Shaping a minibinder for a disulfide bond formation protein

The starting design is an 82-residue minibinder that lays two helices against a disulfide bond formation protein from Natrialbaceae.

Target: MDGTRRSFLAATAVAGASIGTTGCLGDDESSEPAELPEPPEPPVAGNPDADVTVTVYEDFACDACRQFKFQMLPYLQENYVGPGLIRLEQRDYPLPVDETWSWAVACGARAVYETEGDQAFWEFSAEIYDHFGDYSYDAIETVADDLGFDGGAIREAAQEEEYRDAVEADHAYGDANGVEATPTVFVDDELVEEDLVETIDAAVE

Starting design: QLEGLGGLTDEELEERFREDQEEFREDMRELEEEMEELEDPTPEEEREFAREIGRLYRKMVEVTRFYLRQRRENERRRRLRQ

In silico complex, binder last:
Amino acid sequence: MDGTRRSFLAATAVAGASIGTTGCLGDDESSEPAELPEPPEPPVAGNPDADVTVTVYEDFACDACRQFKFQMLPYLQENYVGPGLIRLEQRDYPLPVDETWSWAVACGARAVYETEGDQAFWEFSAEIYDHFGDYSYDAIETVADDLGFDGGAIREAAQEEEYRDAVEADHAYGDANGVEATPTVFVDDELVEEDLVETIDAAVE
Amino acid sequence: QLEGLGGLTDEELEERFREDQEEFREDMRELEEEMEELEDPTPEEEREFAREIGRLYRKMVEVTRFYLRQRRENERRRRLRQ
Repeated sequence: MDGTRRSFLAATAVAGASIGTTGCLGDDESSEPAELPEPPEPPVAGNPDADVTVTVYEDFACDACRQFKFQMLPYLQENYVGPGLIRLEQRDYPLPVDETWSWAVACGARAVYETEGDQAFWEFSAEIYDHFGDYSYDAIETVADDLGFDGGAIREAAQEEEYRDAVEADHAYGDANGVEATPTVFVDDELVEEDLVETIDAAVE
Repeated sequence: QLEGLGGLTDEELEERFREDQEEFREDMRELEEEMEELEDPTPEEEREFAREIGRLYRKMVEVTRFYLRQRRENERRRRLRQ
């Protein structure tokens, strides 16, 4: 009896917190002597209001990021994201591993988030990795079309790097937080250097 | 940690990084095969698998940091020559 390999798809991400317009940065903050750059709102999975936030910085041309997405994320989805124990965020950090595709794929994925929302982002971000090592604007368009999005618009956003400023803001925010390679994972403000699972468990208890 | 060269050329650095990436993929594949042999892993076995995945990707992150530092150093040297 041969075991067949099954691809595991992340189940649906987050239902739900209806976030109004992107006006959430308009509140009054105290003056601060040294500030991190203000990053864009990230794509989110799990419980957006959870007490524990896990943030992954990613470069789409980085193979360790692809492996994290395919091998670690399903475990996180089943044990933390699906049960609503964490807010999971992804931020862009083009190293870049590839001077074209680190930026272009990040811009395409950001366009998916901006036009189709959180769940669409997570679907696109996983599916585009099937083209790892052989990225093209045609592949970006095809993946977006197959997921039911406007592939032409997503391709154009990638090709023209329409969201370059947002991707650069994430990168600068990562720099300010000490990101030097990808994937880099934070649990709240703690950079995870050893055991991600143990670190999350300690934080959610 | 080998001396004897004034550093890796761009081509040598890319070849080493490619070899490191391939080794990482092989290690990940072996781990995945071990997990598949269990067929119906317990939650504790799944947790151990996740820990081993975590160790492998962090090792590759360290390799990537070394690669990026060397790539930046090579770029800096090129700029200083002009």

The first helix meets target Asp63, Ala64, Gln67 and Gln71. The second runs from target Tyr75 and Val197, across Phe68 and Pro183, to Leu95, with arginines reaching toward nearby acidic residues.

Every structure and binding outcome here comes from computation, not experiment. Each step makes substitutions in the reference, the best binder design so far.

1. Phe49Leu + Arg58Lys + Arg65Glu + Leu68Asn. The old residues respectively graze target Gln71, hydrogen-bond to the Glu193 and Glu194 backbone, and contact Glu180 and Leu95. Is this change predicted to be neutral for binding? Result: No, it is strongly detrimental. No reliable pose emerges. Charge repulsion at target Glu180 and lost packing at Leu95 may contribute.

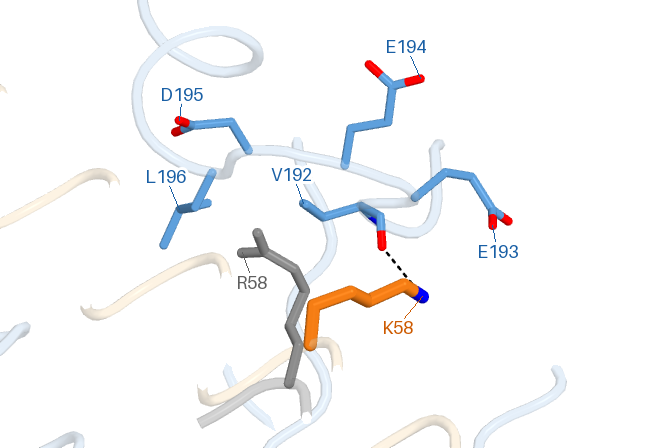
Arg58Lys near target Glu193 and Glu194, with the old side chain gray, the new one orange and target residues blue. Only one of the repeated predictions is pictured each time, with dashes for its possible hydrogen bonds; the description keeps to bonds found in a majority of the models.

2. Glu32Phe + Ala50Val. Glu32 brushes target Gln71, and Ala50 rests against target Tyr75. Is the variant modelled as stronger or weaker than the reference? Result: Much weaker, with no dependable pose to explain why. Branched valine may fit poorly, but the phenylalanine could equally be responsible.

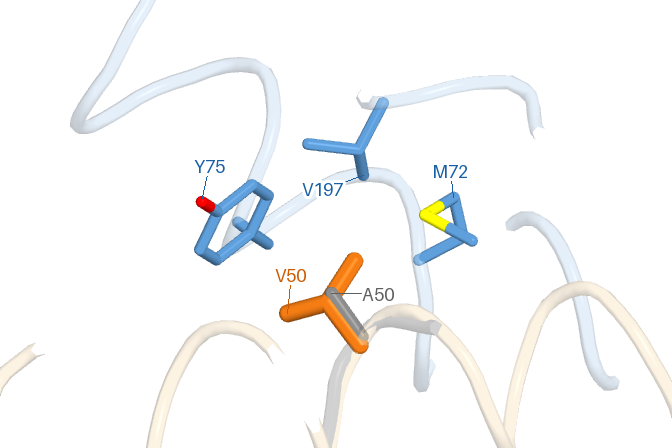
Ala50Val, overlaid on the earlier pose, near target Met72, Tyr75 and Val197.

3. Phe17Tyr + Glu32Gln + Ile53Leu + Arg65Ala. Phe17 has no steady contact; Glu32 grazes target Gln71, Ile53 meets Gln71 and Met72, and Arg65 meets Glu180. Should we expect binding to be kept, gained or lost? Result: Likely gained, and this becomes the reference. Gln32 now packs against target Gln71, Leu53 keeps both partners, Ala65 only skims the surface, and Tyr17 stays clear. The fit may be closer, though no substitution can be credited alone.

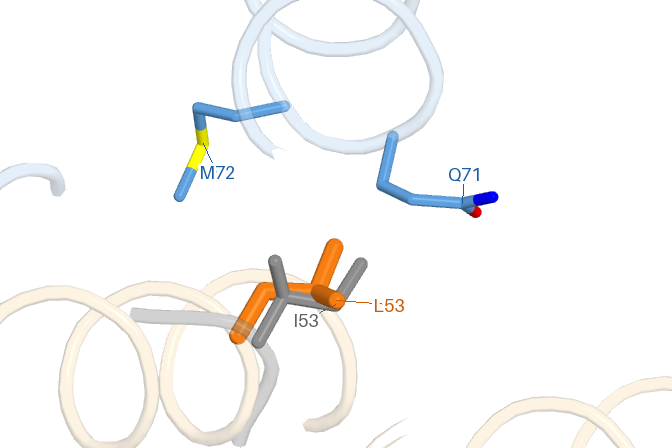
Ile53Leu beside target Gln71 and Met72.

4. Ala50Met. The alanine contacts only target Tyr75. Is the predicted verdict a help, a hindrance or neither? Result: A help, and it is carried forward. Met50 reaches target Met72, Tyr75 and Val197, and binder Gln32 gains a hydrogen bond to target Gln67. A long, flexible side chain probably fills this hydrophobic patch better.

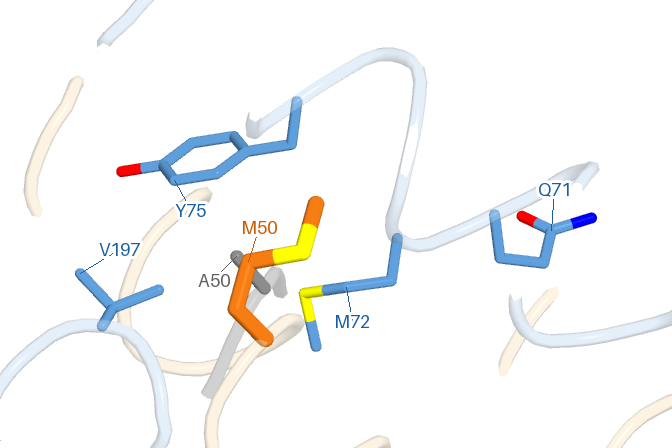
Ala50Met among target Met72, Tyr75 and Val197.

5. Met28Ile + Arg47His. Met28 lies against target Gln67, while Arg47 brushes target Tyr75 and Val197. Does predicted affinity rise or fall? Result: It falls, so the reference stands. His47 hydrogen-bonds to target Asp195, but Ile28 only grazes Gln67 and the binder's Gln32 hydrogen bond disappears. Looser packing or reduced positive charge may outweigh the new bond.

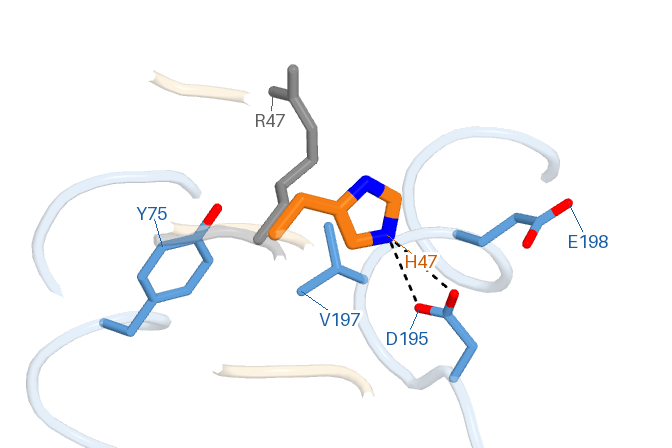
Arg47His near target Asp195, Val197 and Glu198.

6. Phe24Tyr + Tyr57Arg + Leu68Ile + Arg69His. Phe24 covers target Ala64 and Gln67; Tyr57 contacts Gln67, Phe68 and Met72, with hydrogen bonds to the backbone; Leu68 meets Leu95; Arg69 forms a salt bridge with Glu180. Does the variant lose predicted affinity? Result: Yes, heavily. The binder adopts a different pose, with Tyr24 lacking steady contact and Arg57 skimming target Glu78. A charge may be unwelcome on the hydrophobic surface that Tyr57 occupied.

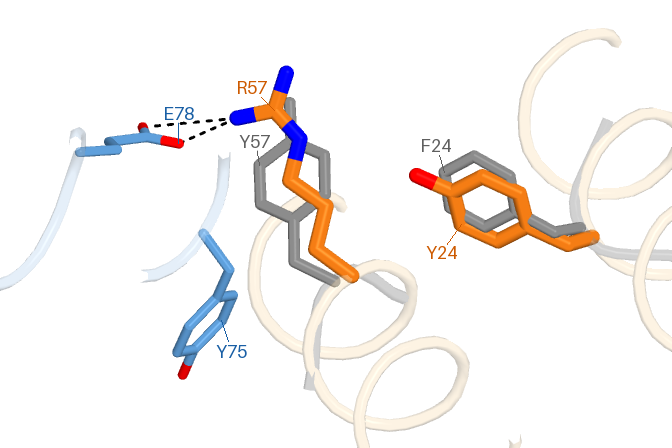
Tyr57Arg and Phe24Tyr, with the old binder overlaid on the new pose and target Tyr75 and Glu78 drawn.

7. Met28Lys + Arg58Asn + Thr64Leu + Leu68Ile. The old residues contact target Gln67, Glu193, Ala181 and Leu95 respectively. Is the computed effect on binding neutral? Result: No, it is detrimental. Lys28 hydrogen-bonds to target Gln67 and Leu64 adds Cys62, Leu95 and Val97, but binder Gln32 and Leu53 lose target Gln71. The new contacts may come at the expense of the existing fit.

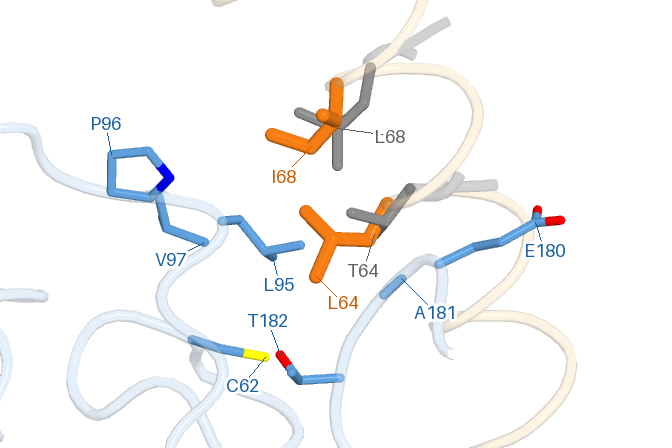
Thr64Leu and Leu68Ile near target Cys62, Leu95, Val97 and Ala181.

8. Arg81Ala. This arginine, near the binder's end, has no steady target contact. Is the predicted binder stronger or weaker? Result: Neither; it is about equivalent, and the reference stays. Ala81 also makes no contact, which probably explains the tolerance.

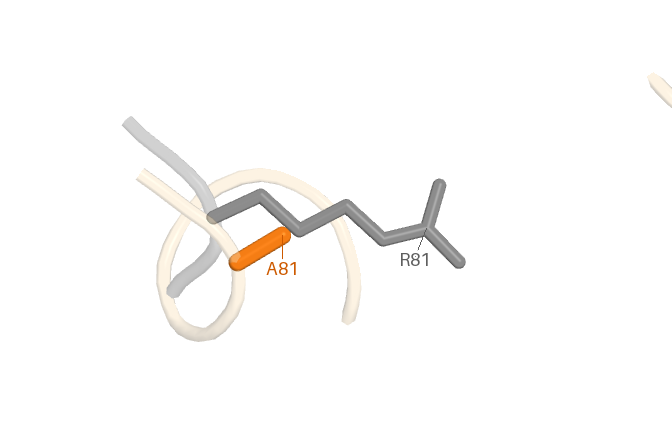
Arg81Ala, with no target residue close enough to draw.

9. Leu53Lys + Arg69Lys. Leu53 sits against target Gln71 and Met72, and Arg69 pairs with target Glu180. Is binding expected to hold, improve or decline? Result: Likely to decline sharply. Lys53 hydrogen-bonds to target Gln71, but Lys69 loses the salt bridge, and binder Met28 and Gln32 lose contacts. Both that broken bridge and a charge beside target Met72 could be costly.

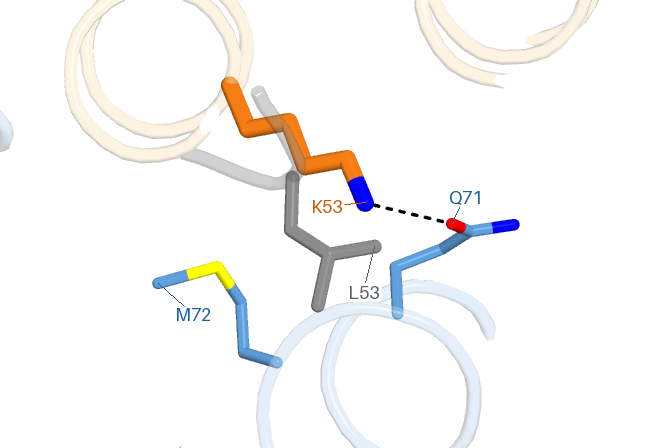
Leu53Lys beside target Gln71 and Met72.

10. Met50Tyr + Ala65Val. Met50 spans target Met72, Tyr75 and Val197; Ala65 skims target Glu180 and Ala181. In the prediction, do these help or hinder? Result: They hinder greatly. Val65 meets target Glu180, but Tyr50 misses Val197, and binder Val61 loses target Thr182 and Pro183. A rigid ring or added bulk at position 65 may unseat the helix.

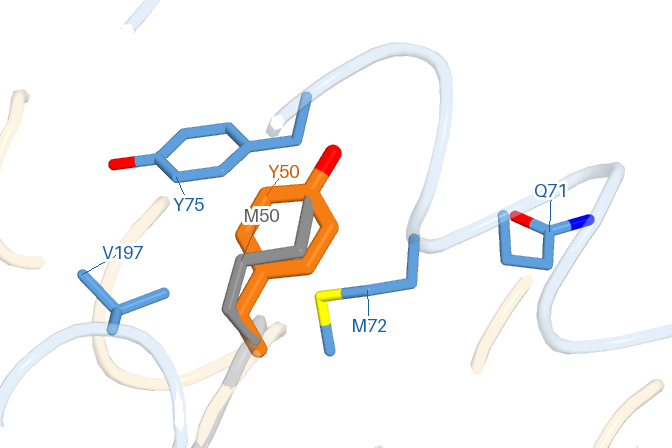
Met50Tyr near target Met72, Tyr75 and Val197.

11. Arg51Asn. The arginine forms a salt bridge with target Asp195. Does the variant gain or lose computed affinity? Result: Neither, and it is not kept. Asn51 hydrogen-bonds to the target backbone from Leu196 to Glu198, while binder Arg55 takes over Asp195. These gains seem to balance losses elsewhere, including binder Met50's contact with target Val197.

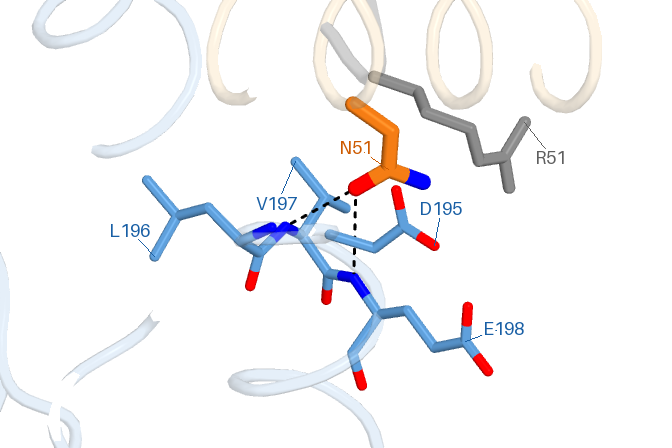
Arg51Asn beside target Asp195, Leu196, Val197 and Glu198.

12. Phe24Leu + Glu46Gln. Phe24 covers target Ala64 and Gln67, and Glu46 grazes target Tyr75. Is affinity predicted to drop? Result: Yes, steeply. Gln46 settles against target Tyr75, but Leu24 has no steady contact and binder Arg69 loses its salt bridge. Leucine may be too small to replace the ring.

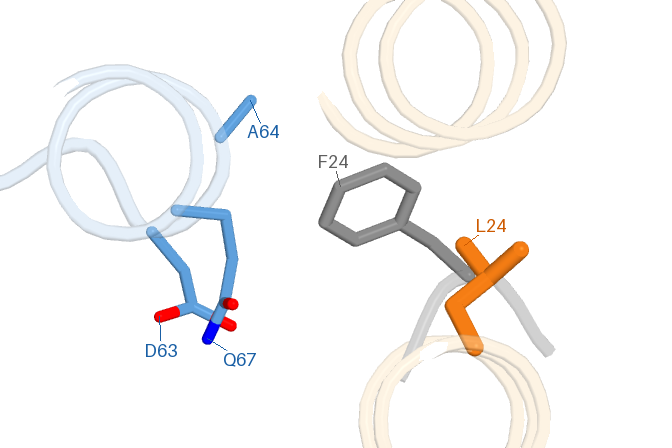
Phe24Leu near target Asp63, Ala64 and Gln67.

13. Arg47Glu. The arginine only brushes target Tyr75 and Val197 in the reference. Is reversing its charge neutral for modelled binding? Result: No, it is severely detrimental. Glu47 makes no steady contact. Repulsion from target Asp195, Glu198 and Asp201 is a plausible cause, since charge acts beyond touching distance.

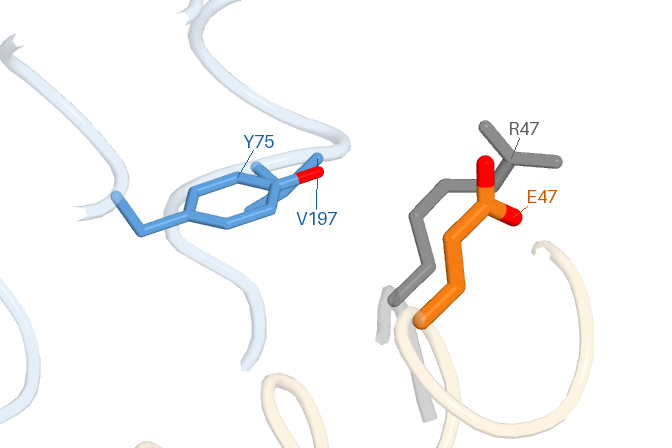
Arg47Glu near target Tyr75 and Val197.

14. Leu53Pro + Arg71Lys. Leu53 contacts target Gln71 and Met72, while binder Arg71 grazes target Pro96. Should we expect a stronger binder or a weaker one? Result: A far weaker one. Pro53 scarcely reaches its partners, Lys71 has none, and binder Met50 loses target Val197. Proline probably distorts the helix.

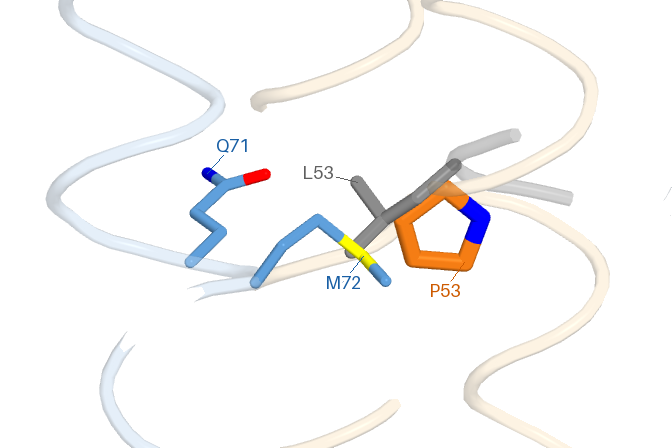
Leu53Pro near target Gln71 and Met72.

15. Glu37Ala + Tyr57Ile. Glu37 has no steady contact; Tyr57 contacts target Gln67, Phe68 and Met72, hydrogen-bonding to the backbone of the first two. Is the variant expected to keep, gain or lose binding? Result: Likely to gain, and it becomes the reference. Ile57 gives up those bonds and nestles against target Phe68 and Pro183. A compact hydrophobic group may fit better, although Ala37, still out of contact, could help by removing negative charge.

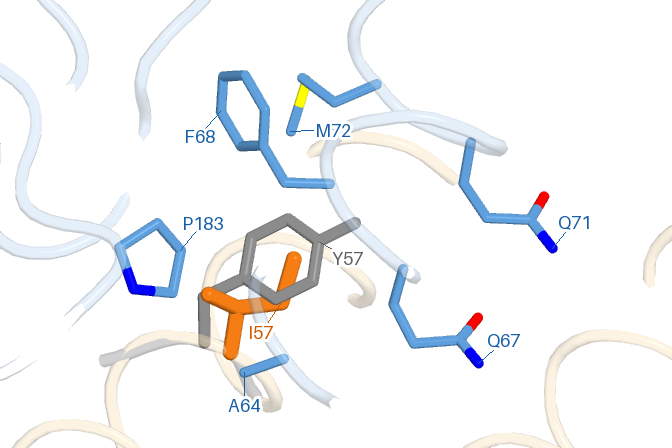
Tyr57Ile near target Gln67, Phe68, Met72 and Pro183.

16. Leu2Pro + Arg58Ala. Leu2 lies in a loop without steady contact, and Arg58 now forms a salt bridge with target Glu193. Is the computed verdict help, hindrance or neither? Result: Neither, really, so the reference stays. Pro2 remains clear and Ala58 touches target Glu194. Binder Glu62 no longer sits close to target Glu193, which may offset the lost bridge.

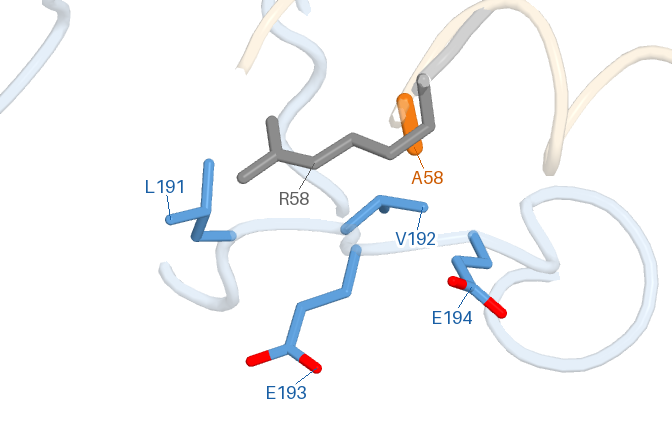
Arg58Ala near target Glu193 and Glu194.

17. Phe24Gln + Phe49Ala + Ile57Ala + Val61Phe. Phe24 covers target Asp63, Ala64 and Gln67; Phe49 grazes Gln71; Ile57 meets Phe68 and Pro183; Val61 meets Ala181 and Pro183. Is predicted affinity gained or lost? Result: Lost, by a wide margin, and no credible pose remains. Stripping hydrophobic side chains while enlarging position 61 probably spoils the fit.

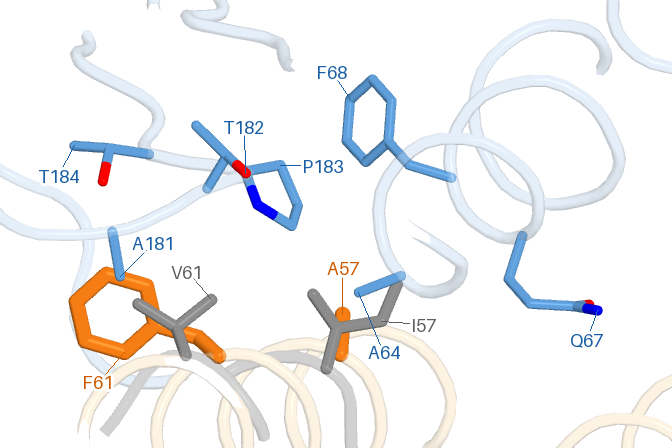
Val61Phe and Ile57Ala near target Phe68, Ala181 and Pro183.

The best design comes from step 15 and carries Phe17Tyr + Glu32Gln + Glu37Ala + Ala50Met + Ile53Leu + Tyr57Ile + Arg65Ala. It is predicted to bind far better than the start, with a confidently modelled interface.

Final design: QLEGLGGLTDEELEERYREDQEEFREDMRELQEEMEALEDPTPEEEREFMRELGRLIRKMVEVTAFYLRQRRENERRRRLRQ

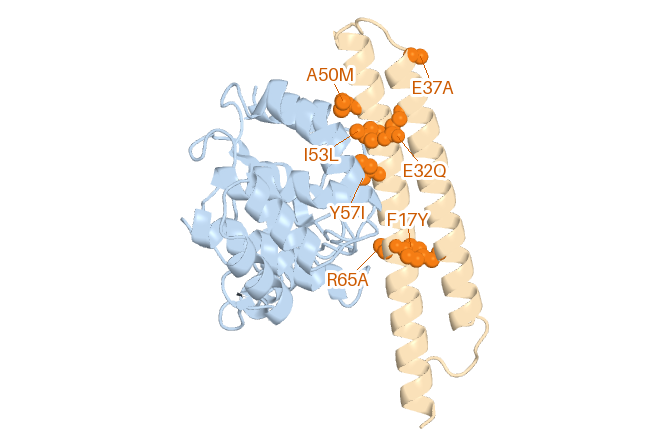
The final complex, with the target pale blue, the binder pale orange and side chains that differ from the start as orange spheres.

The predictions favor a well-fitted hydrophobic stripe on the binder: flexible Met50 against target Met72, Tyr75 and Val197, Leu53 against Gln71 and Met72, and compact Ile57 and Val61 around Pro183. On the other helix they favor aromatic Phe24 over target Ala64, with Met28 and polar Gln32 at target Gln67. Around the edge, binder Arg47 and Arg69 pair with target Asp201 and Glu180, while positions 51 and 58 appear more forgiving.

The predictions argue against negative charge at binder position 47, charges or proline within the stripe, and bulky rings at 50 or 61. Only the gain from Met50 and the penalty from Glu47 are isolated by single substitutions; the other preferences are inferred from combined changes.